# Mutating a minibinder against a ricin B lectin domain

The target is a ricin B lectin domain-containing protein from Unidentata; the sequence shown may be just one domain of it.

Target sequence: MYFRIKNRSQEKYLTVAGSLMDGRATSVCLFPQNGKNTQIWHYSHGLIKSKVNDACLDVIGGRDIPGAKVALWAEHGKPRQKWTHNKDGTITSYLSDQLVLDIKGGDYYDKNHIIVNQLNINELTQKWNFEIL

The site consists mostly of loops, including the target's Ala17 to Ser27 and Ile60 to Ile65. Strands contribute residues such as Asp58 and Trp73, and a helix supplies Arg80.

The 93-residue starting binder: SKDEKIFKKLIKKEPDSFFGKLSEKEPKLAKKLYVKMAKKDKKEISKKELKKMDDEDIEQEVVADYMEEVQDEDDDEETIEKKALKFAKKELK

Structure prediction before any mutation:
């Protein structure tokens, strides 16, 4: 099952930033729908994987603190690569039930970076939809 | 140094990575860049967090920061490599 990951309040999508050389490491960002596989994901056993190269959404450095960077990294299956999409729209890291996918600085500008942040139930930047293709 | 050892393992294990390809063209530049970025990242991470981090965690931070500087979703591999060289020269000045 393939899907796009869209912010609930803006027409912006989780996007792989650039061409991947080995699937090991690539930036992710916020970007309008571009019709490319760089915005297409699939979910398997807690892993959110890019269709481009099967690399996994990863909390960089395994740092279980607000503001830690999120990028793609080669699969290793540790909790830093595992996520739950909740009914309220949050995407929780297995590192902590208080740590959710968010947009750096709360700003919706194109190519802005993705982080994990402290769960805030009122924060619109933390709300995402999985739009099935 | 420890960062140099991590760099050597990285380019051997991942020769097709950005650092691997940069090292193939400019080996001294690639090593200096990696070591400098690792030092910078470690200064920005608390000592408490650093104690929890192994060599792979530090490498992941360095590579992720580097990729954020050089990658764009519209860029092909050749363009990313050109940006990587430009970034390396700027960072090491």
């Amino acid at each position: 099952m393939y899907f796009r990951i869209k912010n609930r309040s803006q027409e912006k999508y989780l996007t792989v930033a650039g061409s991947l050389m080995d699937g090991r490491a690539t930036s992710v960002c916020l970007f309008p729908q571009n019709g490319k596989n760089t915005q297409i994901w699939h979910y398997s056993h807690g892993l959110i994987k890019s269709k481009v190269n099967d690399a996994c959404l990863d909390v960089i450095g395994g740092r279980d603190i607000p503001g830690a960077k999120v990028a793609l990294w080669a699969e290793h299956g540790k909790p830093r690569q595992k996520w739950t999409h909740n009914k309220d729209g949050t995407i929780t890291s297995y590192l902590s039930d208080q740590l959710v996918l968010d947009i750096k600085g709360g700003d919706y500008y194109d190519k802005n970076h993705i982080i994990v942040n402290q769960l805030n139930i009122n924060e619109l930047t933390q709300k995402w939809n999985f739009e099935i293709l | 140094s420890k960062d140099e050892k991590i760099f050597k393992k990285l380019i051997k294990k991942e020769p097709d990575s950005f650092f691997g390809k940069l090292s193939e063209k400019e080996p001294k530049l690639a090593k200096k860049l990696y070591v400098k970025m690792a030092k910078k990242d470690k200064k920005e991470i608390s000592k408490k967090e650093l104690k929890k981090m192994d060599d792979e965690d530090i490498e992941q931070e360095v590579v992720a920061d580097y990729m954020e500087e050089v990658q764009d979703e519209d860029d092909d591999e050749e363009t990313i490599e050109k940006k990587a060289l430009k970034f390396a020269k700027k960072e090491l000045k």

All structures and binding effects here are computed, and none is an experimental measurement. Each candidate mutates the working design, the best binder so far, and is compared with it. Mutations carry forward only where stated.

## Candidate 1

What does Q60R/V63Q do in the binder's helix 5?

Prediction: The pair is predicted to weaken binding greatly. Binder Gln60 hydrogen-bonds to the target's Asp58, Arg80 and Gly61 backbone. Arginine keeps contact with target Trp73 but loses these bonds and nears the like-charged target Arg24. Binder Gln63 gives up valine's packing on that tryptophan. Either change could be responsible.

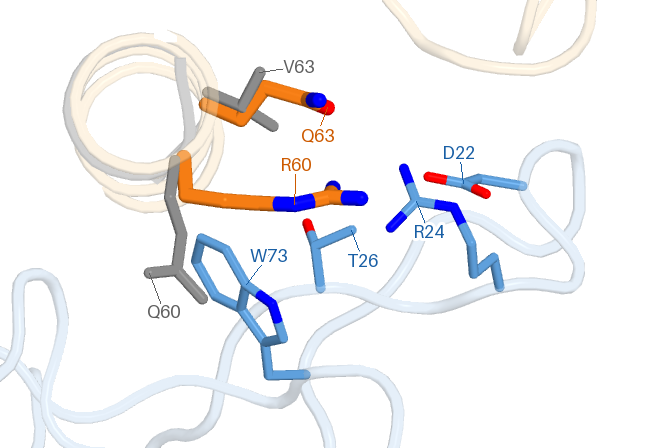
Q60R/V63Q near target Asp22, Arg24, Thr26 and Trp73, with old side chains gray, new ones orange and target residues blue. Throughout, dashed lines are the polar contacts of just the one model drawn; the text counts only contacts that most of the models share.

## Candidate 2

How does the loop mutation I45E fare?

Prediction: It is predicted to be highly damaging. Binder Ile45 rests against target Arg63. Glutamate could in principle pair with arginine, yet no reliable pose emerges, suggesting that this position needs nonpolar character.

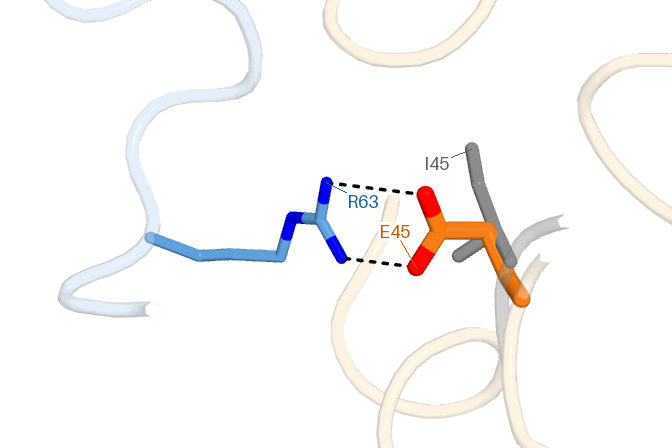
I45E beside target Arg63.

## Candidate 3

What follows from V63A in helix 5?

Prediction: The change is predicted to be neutral. Alanine touches target Trp73 as valine does, so a methyl group appears sufficient here.

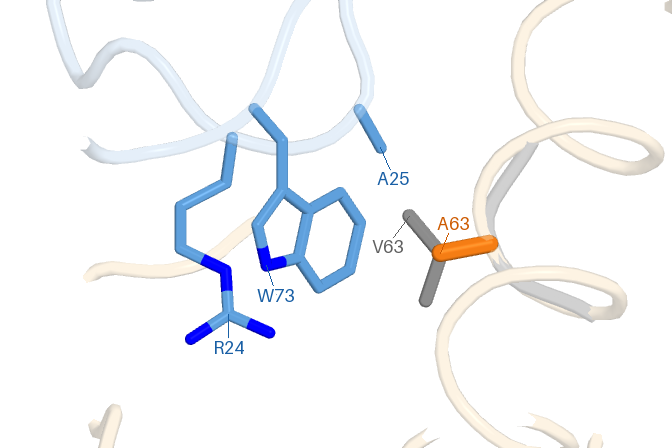
V63A with target Arg24, Ala25 and Trp73.

## Candidate 4

What is the effect of S17N/E59F, in a loop and helix 5?

Prediction: Together they are predicted to be severely deleterious. Binder Ser17 grazes target Asp22, and binder Glu59 forms a salt bridge with target Arg24. The candidate cannot be placed with confidence, and this pair alone cannot show which mutation matters.

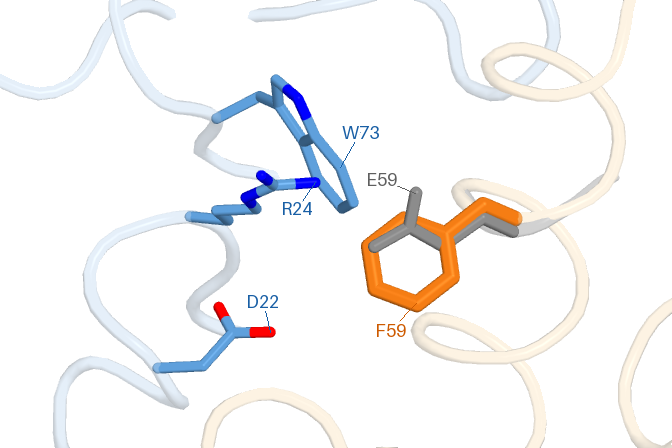
E59F with target Asp22, Arg24 and Trp73.

## Candidate 5

What happens when E14D shortens an acidic loop residue?

Prediction: It is predicted to be tolerated, with no clear gain. Aspartate keeps glutamate's contact with target Arg24 and adds a salt bridge to it, but also approaches the negative target Asp22. Attraction and repulsion may cancel.

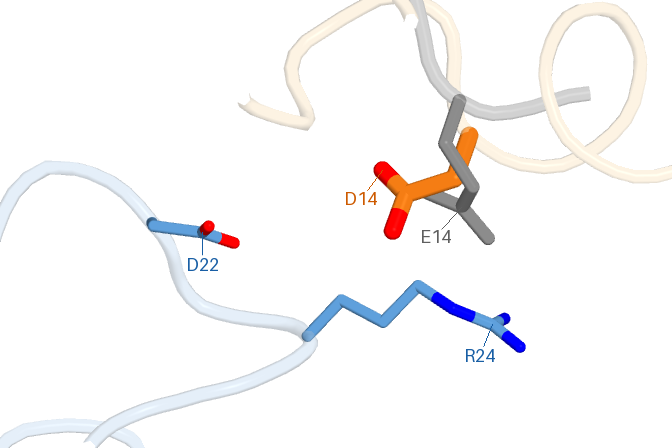
E14D with target Asp22 and Arg24.

## Candidate 6

How does I80Q in helix 6 affect the interface?

Prediction: Predicted binding hardly changes. Binder Ile80 leans on target Ser19, whereas glutamine finds no lasting partner. Binder Glu14 and Glu59 also let go of target Arg24, so these contacts all seem dispensable.

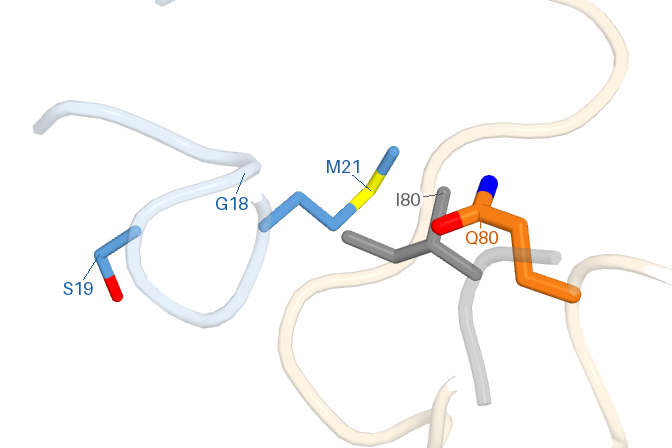
I80Q with target Gly18, Ser19 and Met21.

## Candidate 7

What comes of E59D/V63I in helix 5?

Prediction: The combination is predicted to weaken binding sharply. In the working design, Glu59 pairs with target Arg24 and Val63 meets target Trp73; the candidate has no dependable pose. A shorter acid or added bulk against the ring could be at fault.

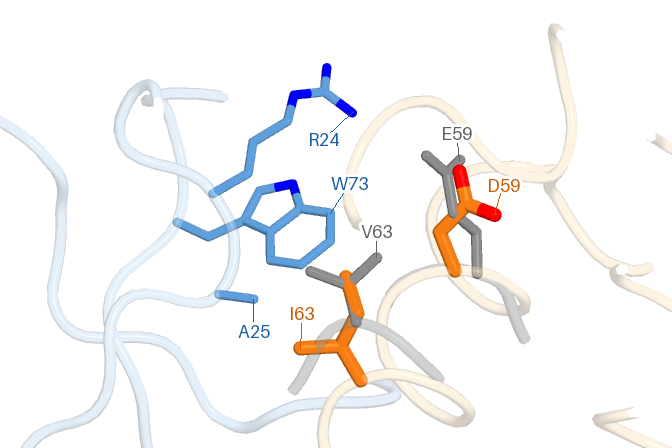
E59D/V63I with target Arg24, Ala25 and Trp73.

## Candidate 8

What does the charge reversal D65R do in helix 5?

Prediction: It is predicted to be deleterious. Binder Asp65 forms a salt bridge with target Lys69, which arginine only brushes. Replacing attraction with like charge probably explains the loss.

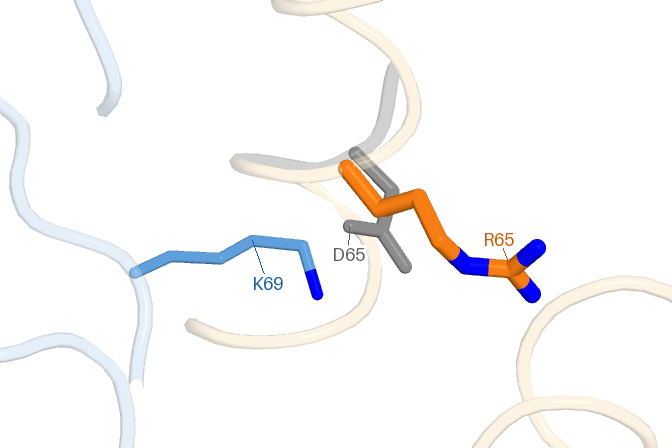
D65R beside target Lys69.

## Candidate 9

How does D16W fare in a loop at the interface's edge?

Prediction: A large weakening of binding is predicted. Binder Asp16 only skims target Met21 and Asp22, yet tryptophan leaves the pose uncertain. Such light contacts do not explain this; the bulky ring may disturb the loop.

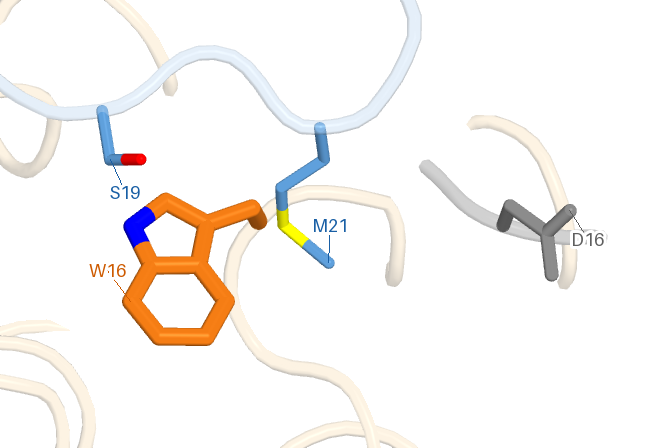
D16W, laid onto the earlier pose, with target Ser19 and Met21.

## Candidate 10

What follows from E81W in helix 6?

Prediction: This is predicted to be neutral. Binder Glu81 has no regular partner, while tryptophan reaches target Met21. Binder Phe18 gains contact with target Asp22, but binder Ile45 leaves target Arg63, perhaps offsetting the additions.

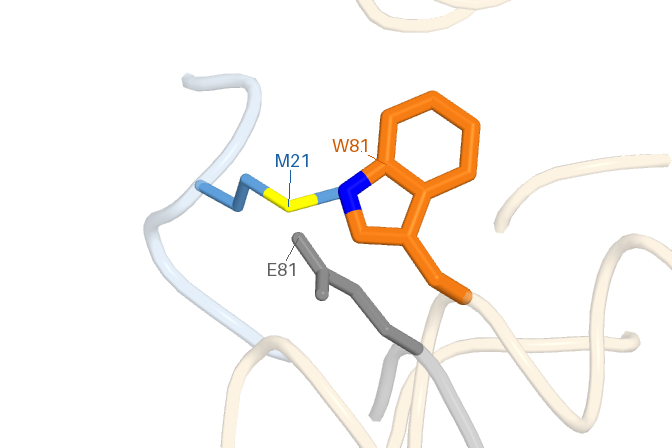
E81W beside target Met21.

## Candidate 11

What happens when E49S/E77Q removes acids from helices 4 and 6?

Prediction: The pair is predicted to be tolerated, without benefit. Binder Ser49 avoids glutamate's repulsion with target Asp64 but loses most of its packing on target Ile65, possibly an even trade. Binder Gln77 touches target Met21 as glutamate does.

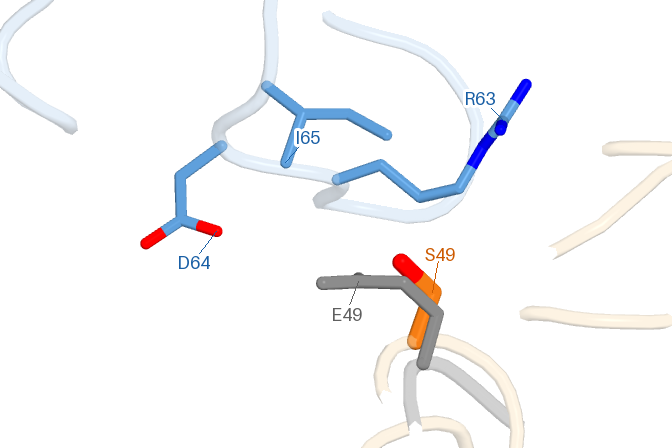
E49S with target Arg63, Asp64 and Ile65.

## Candidate 12

What does Q71V do in the loop after helix 5?

Prediction: It is predicted to be very damaging. Binder Gln71 lies against target Thr26 and hydrogen-bonds to the backbone of target Ser27. Valine's short, nonpolar side chain cannot make that bond, which may be why no convincing pose is found.

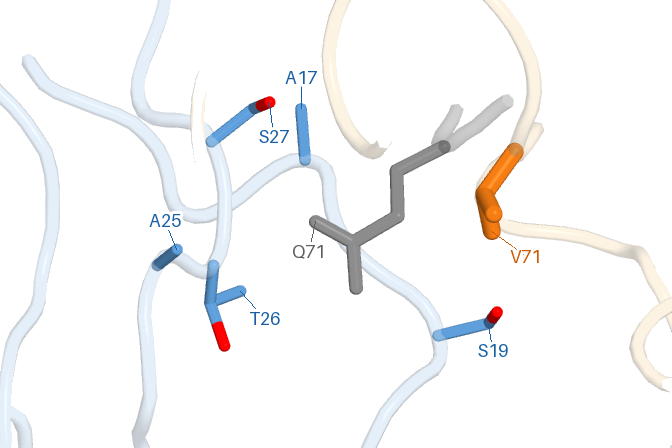
Q71V with target Ala17, Ser19, Ala25, Thr26 and Ser27.

## Candidate 13

How does E59F fare alone in helix 5?

Prediction: It is predicted to strengthen binding, and it joins the working design. Binder Phe59 trades the salt bridge to target Arg24 for packing on target Trp73, a broad surface well suited to an aromatic partner. Binder Lys21 also gains a salt bridge with target Asp22. Candidate 4's loss therefore seems to stem from S17N, alone or in combination.

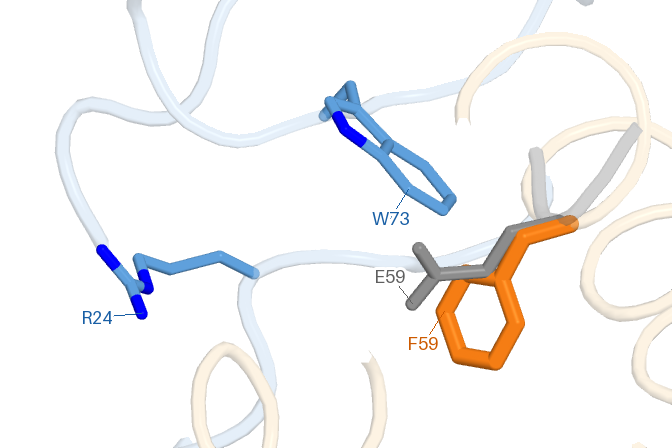
E59F with target Arg24 and Trp73.

## Candidate 14

What is the effect of A30F in helix 3?

Prediction: The mutation is predicted to weaken binding substantially. Neither side chain steadily touches the target, but the pose shifts. Binder Phe19 and Tyr66 meet target Met21, while binder Phe18 leaves target Leu20 and binder Lys21 leaves target Asp22. The larger residue may disturb the binder's own packing.

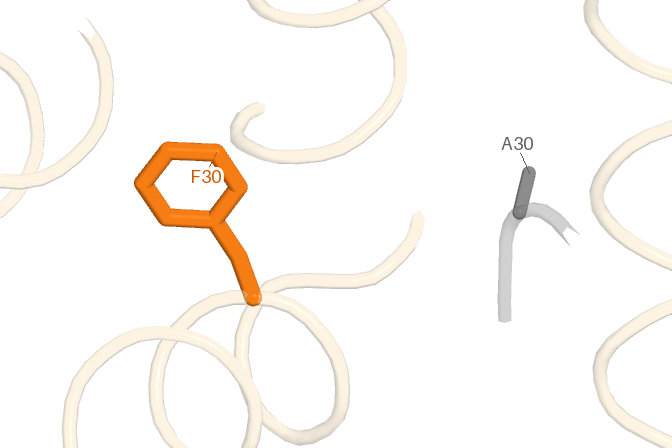
A30F, with the old binder laid onto the new pose and no target residue close enough to draw.

## Candidate 15

What comes of E49A in helix 4?

Prediction: It is predicted to be strongly deleterious. Alanine escapes the repulsion with target Asp64 but loses contact with target Ile65. The salt bridges from binder Lys52 to target Asp64 and binder Lys21 to target Asp22 also vanish. Serine was tolerated in candidate 11, in a different background, so lost packing alone is an incomplete explanation.

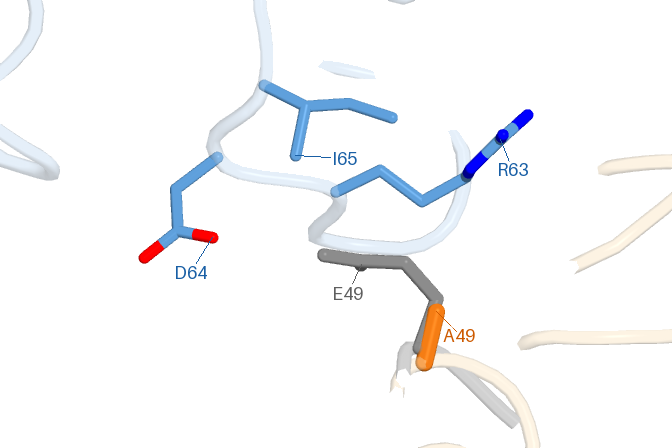
E49A with target Arg63, Asp64 and Ile65.

## Candidate 16

How does K52W/E73N, in helix 4 and a loop, fare?

Prediction: Binding is predicted to weaken greatly, with no trustworthy pose. Binder Lys52 pairs with target Asp64, while binder Glu73 contacts the target's Phe31, hydrogen-bonds to its Asn34 and pairs with its Lys36. Both mutations remove a complementary charge, so either could account for the loss.

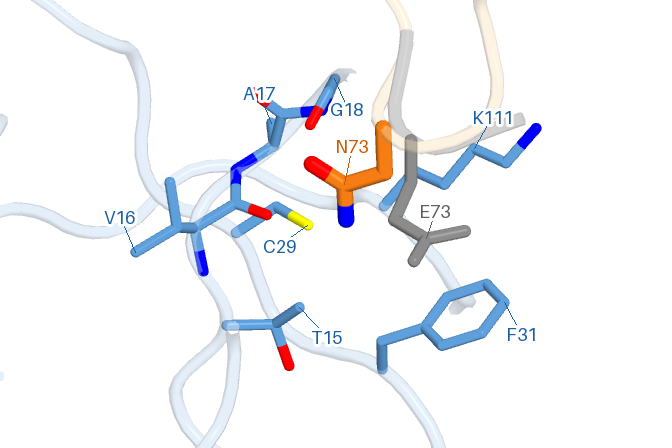
E73N, laid onto the earlier pose, near target residues including Gly18, Phe31 and Lys111.

## Candidate 17

What does M67L do in helix 5?

Prediction: The swap is predicted to be neutral. Leucine preserves methionine's packing on target Ala25 and Thr26 and also reaches target Asp22. Although neighboring contacts rearrange, either nonpolar side chain seems to fit.

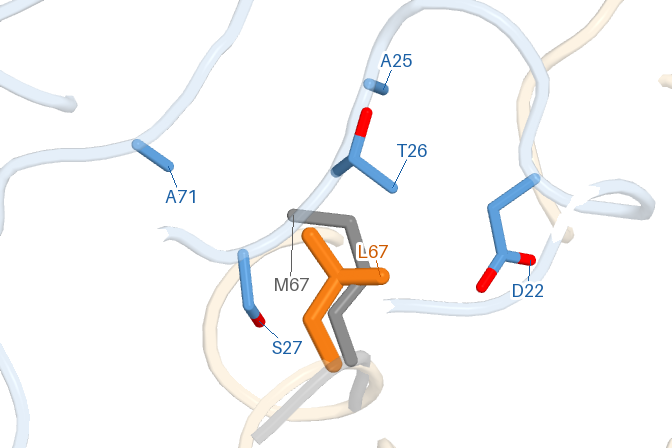
M67L with target Asp22, Ala25, Thr26, Ser27 and Ala71.

## Candidate 18

What follows from K21R/D72N, in helix 2 and a loop?

Prediction: The pair is predicted to be advantageous, and both enter the working design. Binder Arg21 keeps lysine's salt bridge to target Asp22 and adds packing on target Leu20. Binder Asn72 replaces a salt bridge to target Lys111 with a hydrogen bond and loses a backbone bond to target Gly18. Arginine's extra contact may help, but neither mutation is tested alone.

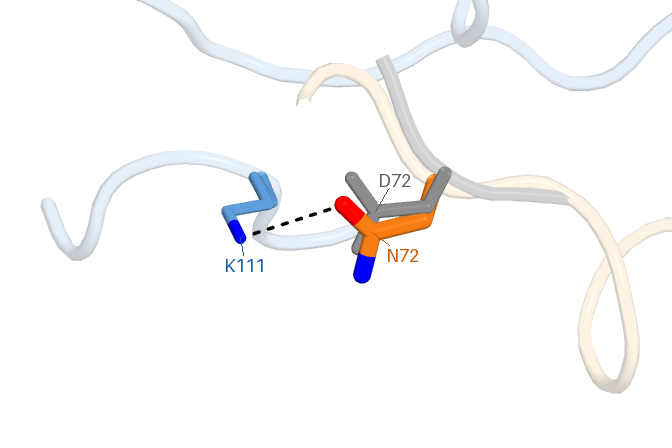
D72N beside target Lys111.

## Candidate 19

What is the effect of P15K/A38V, in a loop and helix 3?

Prediction: Both together are predicted to be tolerated, with little change. Neither position makes lasting contact with the target before or after, consistent with that result.

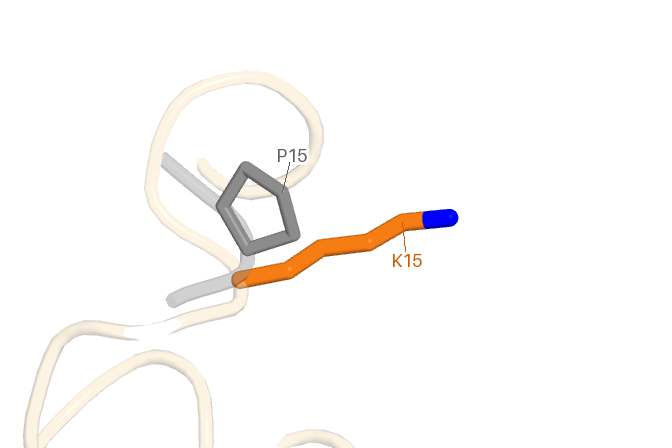
P15K, with no target residue close enough to draw.

## The final design

Candidate 18 is the best overall. It carries K21R/E59F/D72N, has a confidently modelled interface, and is predicted to bind far better than the starting design.

Final sequence: SKDEKIFKKLIKKEPDSFFGRLSEKEPKLAKKLYVKMAKKDKKEISKKELKKMDDEDIFQEVVADYMEEVQNEDDDEETIEKKALKFAKKELK

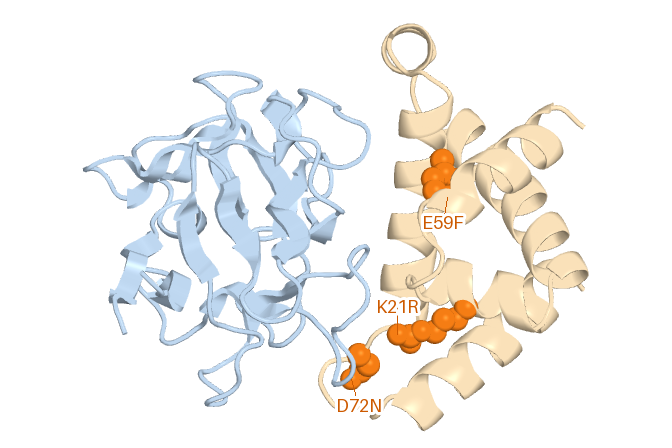
The final complex, with the target pale blue, the binder pale orange and mutated side chains as orange spheres.

## What this target wants

The predictions favor a binder whose helix 5 covers target Trp73 with an aromatic residue at position 59 and a small nonpolar one, valine or alanine, at 63. Methionine or leucine suits binder position 67. Binder Gln60 and Gln71 supply hydrogen bonds that appear worth keeping, though only Gln71 is mutated alone.

Around this center, the models favor an acid at binder position 65 facing target Lys69, nonpolar Ile45 beside target Arg63, and binder Arg21 and Asn72 together, facing target Asp22 and Lys111. Binder Lys52 and Glu73 are best retained, since changing both is predicted to be costly.

The predictions argue against glutamate at binder position 45, alanine at 49, arginine at 65 and valine at 71. They also disfavor large aromatics at 16 and 30, even though those positions have little or no contact with the target.